The target was a putative hydrolase from Paenibacillus, possibly a single domain of it.

Target sequence: MITSELKGQQVTLLGHSLGGINAYQFAAQYPQYVKAVIVEDIGAEIDVDMSFIGNLPERSDTLDDLKEALLRIGLRNVDYFAESVFEDERGWGFRSDLQGIPVSTQHTKGDWWEDWLASSCPILLIHGKQSFALDEAHARLMASRRPHTSLVVFEQCGHDIHSTDLEGYTQAVKEFLDTLT

Starting minibinder sequence: MSEFSYDFEKLDISEEAKKLLKELKKYADILSVTKNILLVFIRDPKKNDKIAELIIKILEELDK

Structure prediction before any mutation:
Amino acid sequence: MITSELKGQQVTLLGHSLGGINAYQFAAQYPQYVKAVIVEDIGAEIDVDMSFIGNLPERSDTLDDLKEALLRIGLRNVDYFAESVFEDERGWGFRSDLQGIPVSTQHTKGDWWEDWLASSCPILLIHGKQSFALDEAHARLMASRRPHTSLVVFEQCGHDIHSTDLEGYTQAVKEFLDTLT
Amino acid sequence: MSEFSYDFEKLDISEEAKKLLKELKKYADILSVTKNILLVFIRDPKKNDKIAELIIKILEELDK
Repeated sequence: MITSELKGQQVTLLGHSLGGINAYQFAAQYPQYVKAVIVEDIGAEIDVDMSFIGNLPERSDTLDDLKEALLRIGLRNVDYFAESVFEDERGWGFRSDLQGIPVSTQHTKGDWWEDWLASSCPILLIHGKQSFALDEAHARLMASRRPHTSLVVFEQCGHDIHSTDLEGYTQAVKEFLDTLT
Repeated sequence: MSEFSYDFEKLDISEEAKKLLKELKKYADILSVTKNILLVFIRDPKKNDKIAELIIKILEELDK
């Protein structure tokens, strides 16, 4: 008797940044429920210096001033951080999860290699060449160490590929999903 | 399965599955629901345990 591996429903997870780590952790913990994972621009080792938050104003008079502050510290796609903004009586600022990071812990650090390697489902790793969060050498190491992993690099994108080049991002995802039948 | 906005209310799936999908939308974007695949976009999960619980319940319900 041949047991069909396609009897049950499965999920394909697409995660951006820390959501990408959660996606490949879910695949490690619940492999029977996961068809595939798409990881947008996060590594298996993370040593991200978030100290640039300390150079941002706590409030700006206008949203445009806040966006200019992001540009001055070198961020190419300020729209990712703009989804975190709010306005109150003091002006425009970032929501509390960005502002609540203590200065001494503005350096995000961790090692998730075990989770990255613990599943065997197909993974697409999408990397923005200009990202502060993941460098190409690490992205290539992740793809080389895990079987069934494809790497796509967006030369003109930083950390937020889906918002910077939605058409290219969508096409890469579609092509990957077409391979899963 | 190419749409980033998906209306699962029209699918021939149980009302319980639709209820669970509506709850998941509070924490994630649902990009596709097909016969054997649920495609979910997780940006920065705020309630990771809740998202995982919902995904599992949805998959079990869709398997009925």

All structures and effects on binding described here were computed, not measured.

The first candidate, N48F/D63N, was favored by the calculation and became the parent. Both edits lay in binder helix 3. N48 had rested against target N22, and F48 kept that contact while reaching target F26, plausibly a good aromatic pairing. N63 stayed beside target G8 and Q9 and added a hydrogen bond to the Q9 backbone, which an amide can donate and a carboxylate cannot. Binder T34 also gained a hydrogen bond to Q9. Either edit could have driven the improvement.

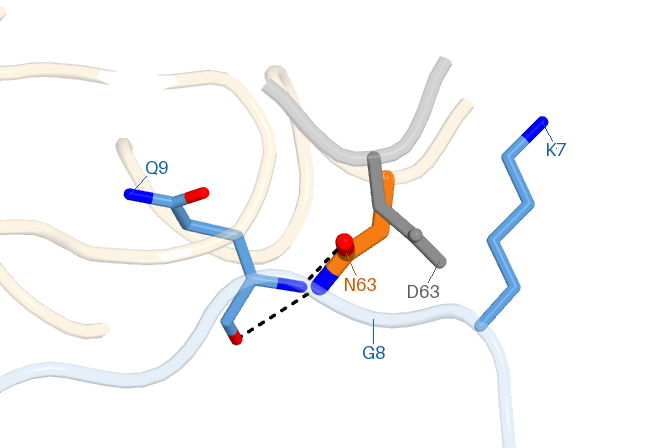
D63N beside target K7, G8 and Q9, with the old side chain gray, the new one orange and target residues blue. In every panel, a dashed line is a polar contact in that particular model; the text goes by what most predictions agree on, which may be fewer bonds.

The calculation strongly disfavored F4L/N63L, and the parent was kept. F4, in binder helix 1, had touched target T170, while N63 had hydrogen-bonded to the target Q9 backbone. Leucine offers less surface than phenylalanine and has no polar side-chain group. The candidate could not be placed reliably on the target, so neither loss could be singled out.

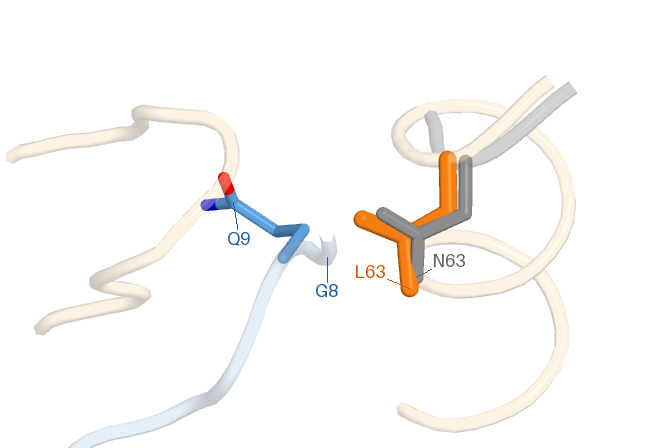
N63L overlaid on the parent's pose, near target G8 and Q9.

F48L/L59K was heavily disfavored. In the parent's helix 3, F48 covered target N22 and F26, and L59 nestled among target Q9, Q10, V11 and Y33. The edits removed an aromatic ring and put a charge into a largely nonpolar contact, which may explain why no convincing complex emerged.

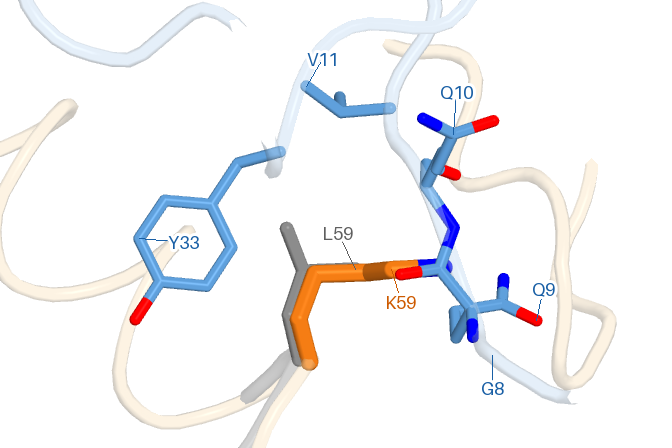
L59K overlaid on the parent's pose, with target G8, Q9, Q10, V11 and Y33.

P45V/I55M also came out far below the parent. Binder loop residue P45 had lain against target L18, with a backbone hydrogen bond to N22, and I55 in helix 3 had met target V11 and F26. Both replacements are hydrophobic but more flexible, valine in the backbone and methionine in the side chain. Lost rigidity might account for the uncertain binding mode.

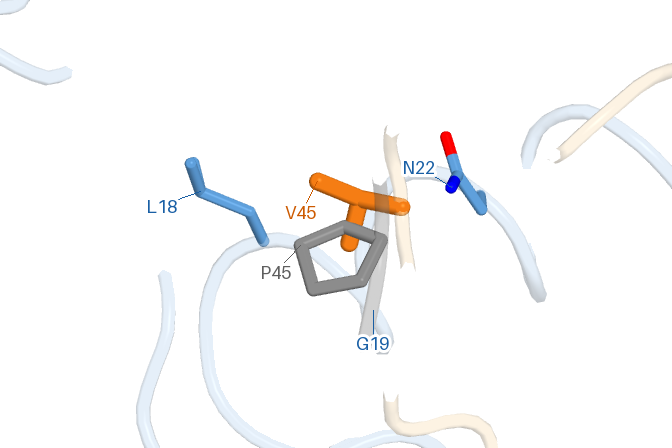
P45V with target L18, G19 and N22.

A single edit, V40A, was sharply disfavored. V40 sat in binder strand 2, pairing through its backbone with target T12 and L14 while its side chain met V11 and L13. Alanine can make the same backbone bonds, yet the prediction no longer settled on a pose. Valine's nonpolar bulk and preference for strands probably supported the pairing.

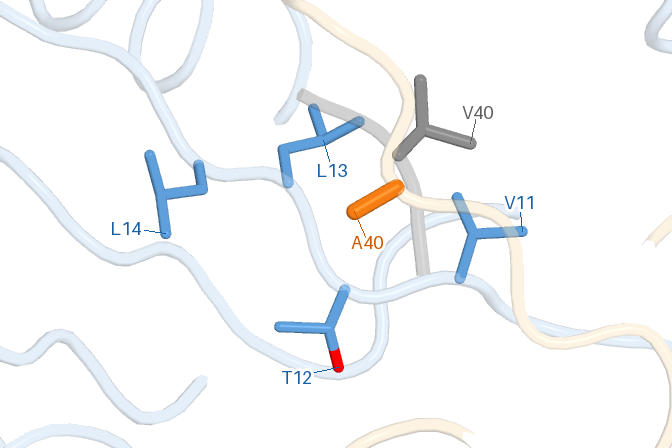
V40A against target V11, T12, L13 and L14.

I13V/L39N was favored and took over as the parent. Binder loop position 13 had no lasting target contact before or after. In strand 2, L39 had leaned on target T12 and L14, whereas N39 hydrogen-bonded to T12, a sensible match for a hydroxyl-bearing neighbor. Binder I37 picked up target K35, while the F4 contact with target T170 and the T34 bond to target Q9 disappeared. N39 offered the more direct explanation, but it was not tested alone.

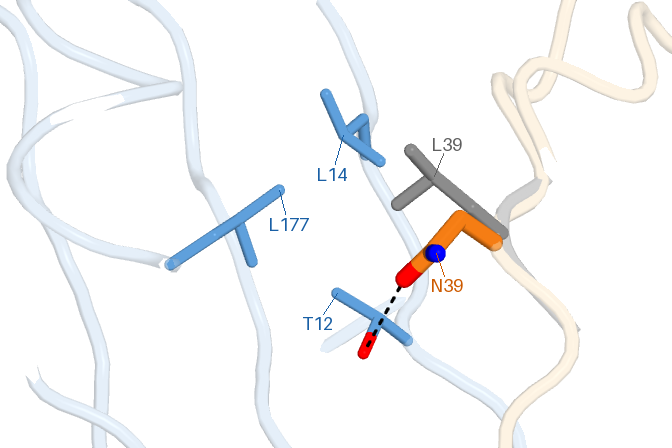
L39N with target T12, L14 and L177.

The calculation went strongly against I56W. From helix 3, I56 had fitted among target F26, Y30 and Y33. Tryptophan might seem suited to these aromatic neighbors, but no dependable complex was found, suggesting that its ring system was too large for the space.

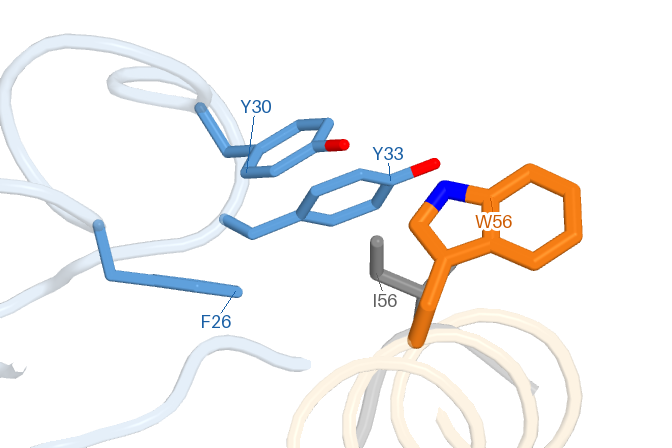
I56W overlaid on the parent's pose, among target F26, Y30 and Y33.

I37F/I56V was disfavored by a wide margin. In strand 2, F37 kept the backbone hydrogen bond to target Q9 but lost I37's contact with K35. V56, though smaller, still reached all of I56's aromatic partners. Elsewhere, binder F41 gained target G15 and H16, and I55 gained F26, while the links from V40 to target V11, I42 to A23 and P45 to N22 were lost. The binder may have shifted into a poorer fit, though the responsible edit was unclear.

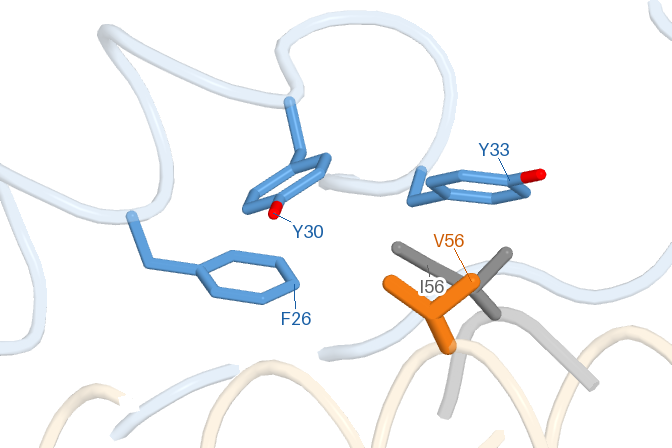
I56V among target F26, Y30 and Y33.

L38D/F41Y, both in strand 2, was greatly disfavored. L38 had paired with the backbone of target Q10 and T12 and rested on V11, and F41 had touched target L14 and H162. Aspartate forms strands poorly and would bring a charge beside V11, while tyrosine adds a hydroxyl that needs a partner. Either could have left the binder without a well-defined position.

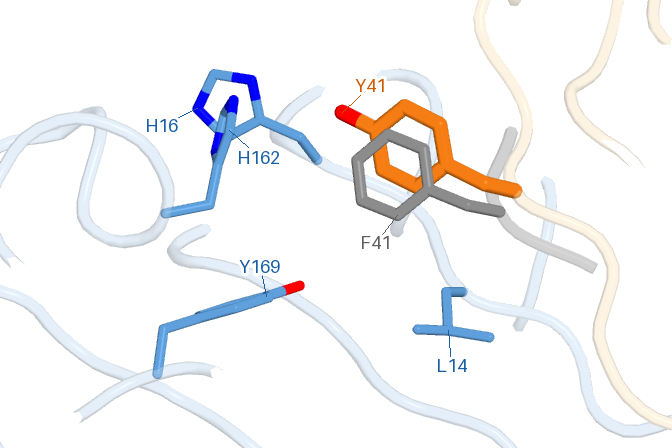
F41Y with target L14, H16, H162 and Y169.

With L59F, the prediction fell far short of the parent. Leucine had filled the space bounded by target Q9, Q10, V11 and Y33. Phenylalanine preserved the nonpolar character, yet the docking became uncertain, so shape and size probably mattered here as well.

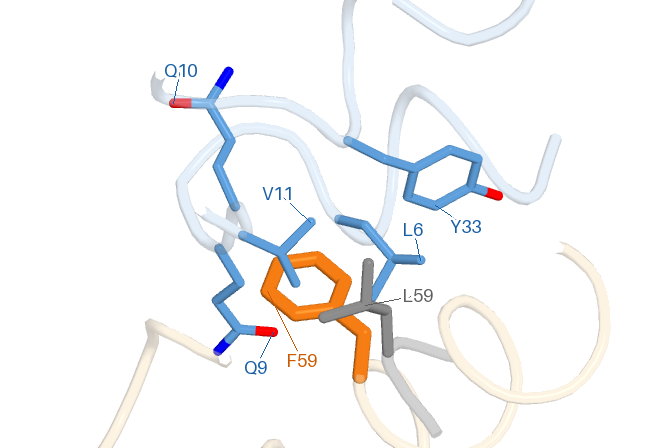
L59F with target L6, Q9, Q10, V11 and Y33.

The calculation heavily disfavored N36A/A52G. N36, in the loop before binder strand 2, had touched and hydrogen-bonded to target Q9 and paired with the Q10 backbone. A52 in helix 3 had met target F26. The edits removed an amide and a methyl group, and glycine tends to loosen helices, all possible reasons why no trustworthy pose remained.

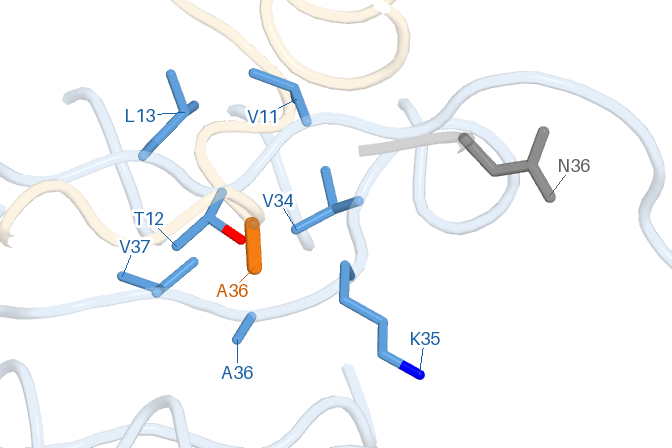
N36A overlaid on the parent's pose, with target V11, T12, L13 and V34 through V37.

L38I/V40R was likewise strongly disfavored. These strand 2 residues had paired with the target backbone from Q10 to L14, with L38 against V11 and V40 against V11 and L13. The candidate's placement was unresolved. A long, charged arginine on this nonpolar patch was the likelier cause, though isoleucine's different branching could have contributed.

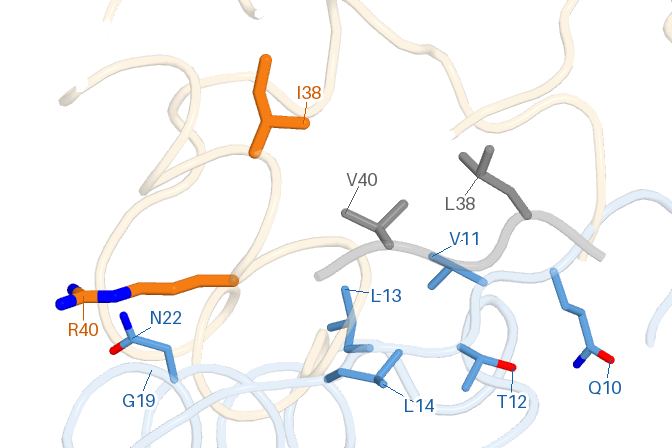
L38I/V40R overlaid on the parent's pose, with target Q10 through L14, G19 and N22.

For L59A/E60D, the result was again much worse than the parent. Alanine would vacate most of L59's space beside target V11 and Y33, and the shorter aspartate might not reach Y33, to which E60 had hydrogen-bonded. The model gave no firm arrangement from which to separate these effects.

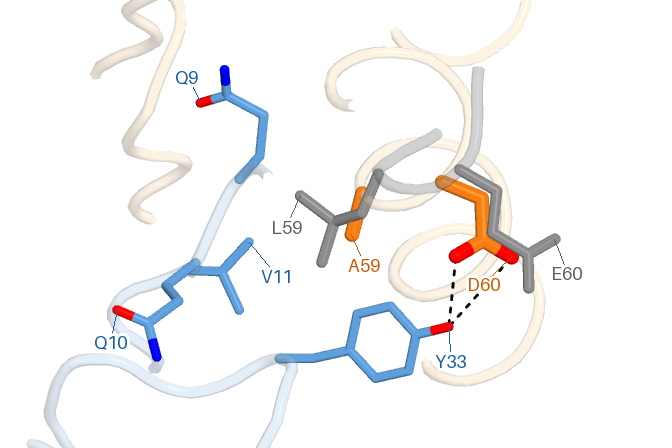
L59A/E60D with target Q9, Q10, V11 and Y33.

T34V/P45V was disfavored by a large margin and could not be docked with confidence. T34, in binder strand 1, had only grazed target Q9, whereas P45 had met target L18 and G19 and made a backbone hydrogen bond to N22. Both candidates carrying P45V had fared badly, hinting that proline shaped this loop, although each included another edit.

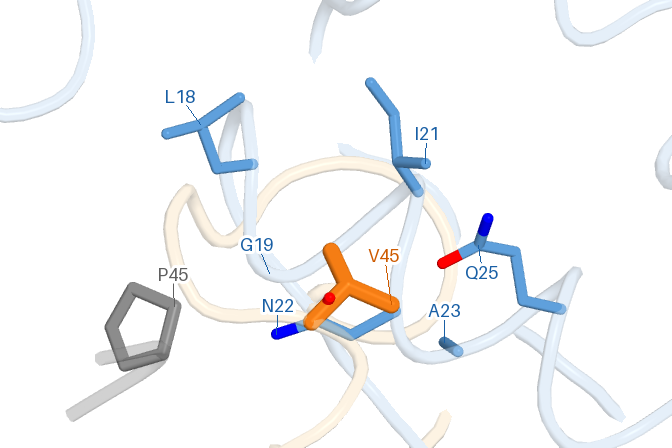
P45V overlaid on the parent's pose, with target L18, G19, I21, N22, A23 and Q25.

The calculation strongly disfavored L38I/L62F. I38 preserved the pairing with target Q10 and T12 and the contact with V11, and F62 in helix 3 touched target Q9 as leucine had. Binder N63 lost its hydrogen bond to the Q9 backbone, perhaps displaced by its bulkier neighbor. That small change did not fully explain so large a drop.

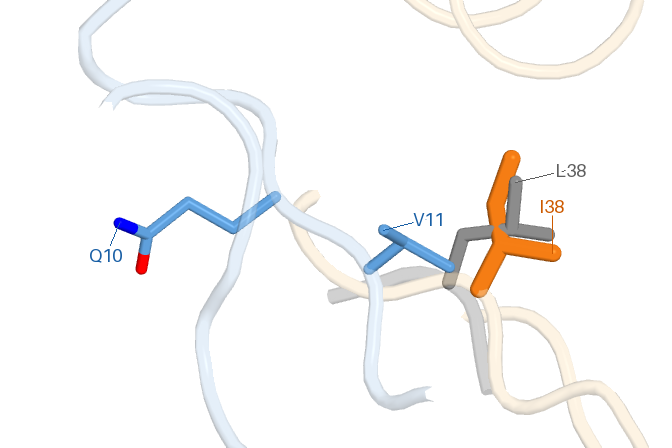
L38I beside target Q10 and V11.

V33F was favored, making it the new parent. In binder strand 1, V33 had made no persistent target contact, and F33 only brushed target Q9. Binder F41 meanwhile lost its contact with target H162. The contacts did not explain the gain, which might have come from packing within the binder.

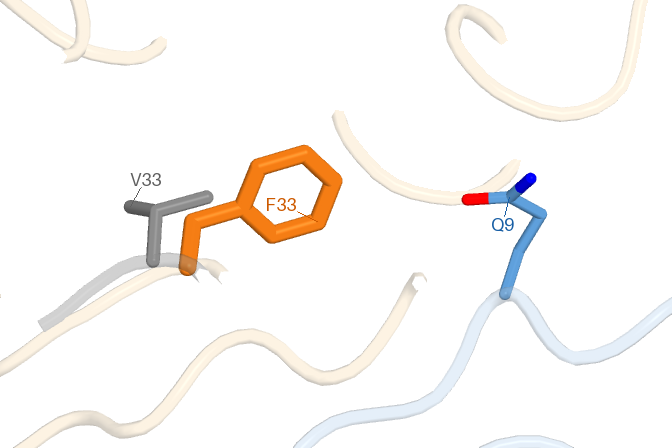
V33F near target Q9.

This candidate was the best overall, carrying I13V/V33F/L39N/N48F/D63N. It was predicted to be far better than the starting design, with a confidently modelled interface.

Final sequence: MSEFSYDFEKLDVSEEAKKLLKELKKYADILSFTKNILNVFIRDPKKFDKIAELIIKILEELNK

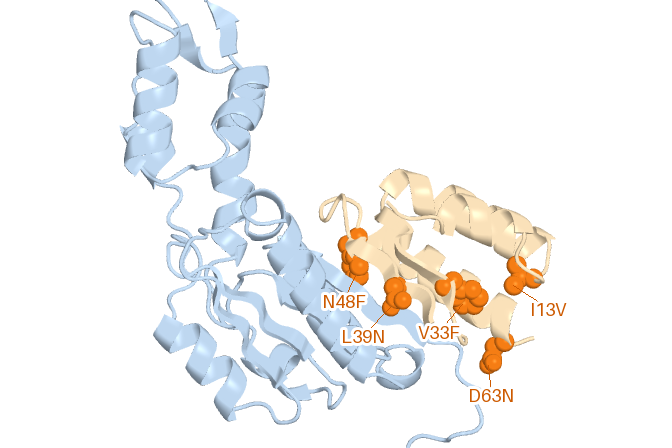
The final complex, with the target pale blue, the binder pale orange and side chains that differ from the start as orange spheres.

Overall, the predictions favored a binder that paired with the target's Q10 to L14 strand through N36, L38, V40 and I42, and laid a helix across target V11, F26, Y30 and Y33. Single edits gave the clearest preferences, all for branched aliphatic side chains: valine over alanine at binder position 40, isoleucine over tryptophan at 56, and leucine over phenylalanine at 59. Phenylalanine also beat valine at 33, for unclear reasons.

Paired edits more tentatively supported an aromatic residue at binder position 48 facing target F26, asparagines at 39 and 63 near target T12 and Q9, and keeping L38 and P45. Binder N36 and E60 supplied further hydrogen bonds, to target Q9 and Y33. The predictions argued against charges facing target V11 and L13, shrinking the nonpolar anchors, and forcing large rings into positions already filled by leucine or isoleucine.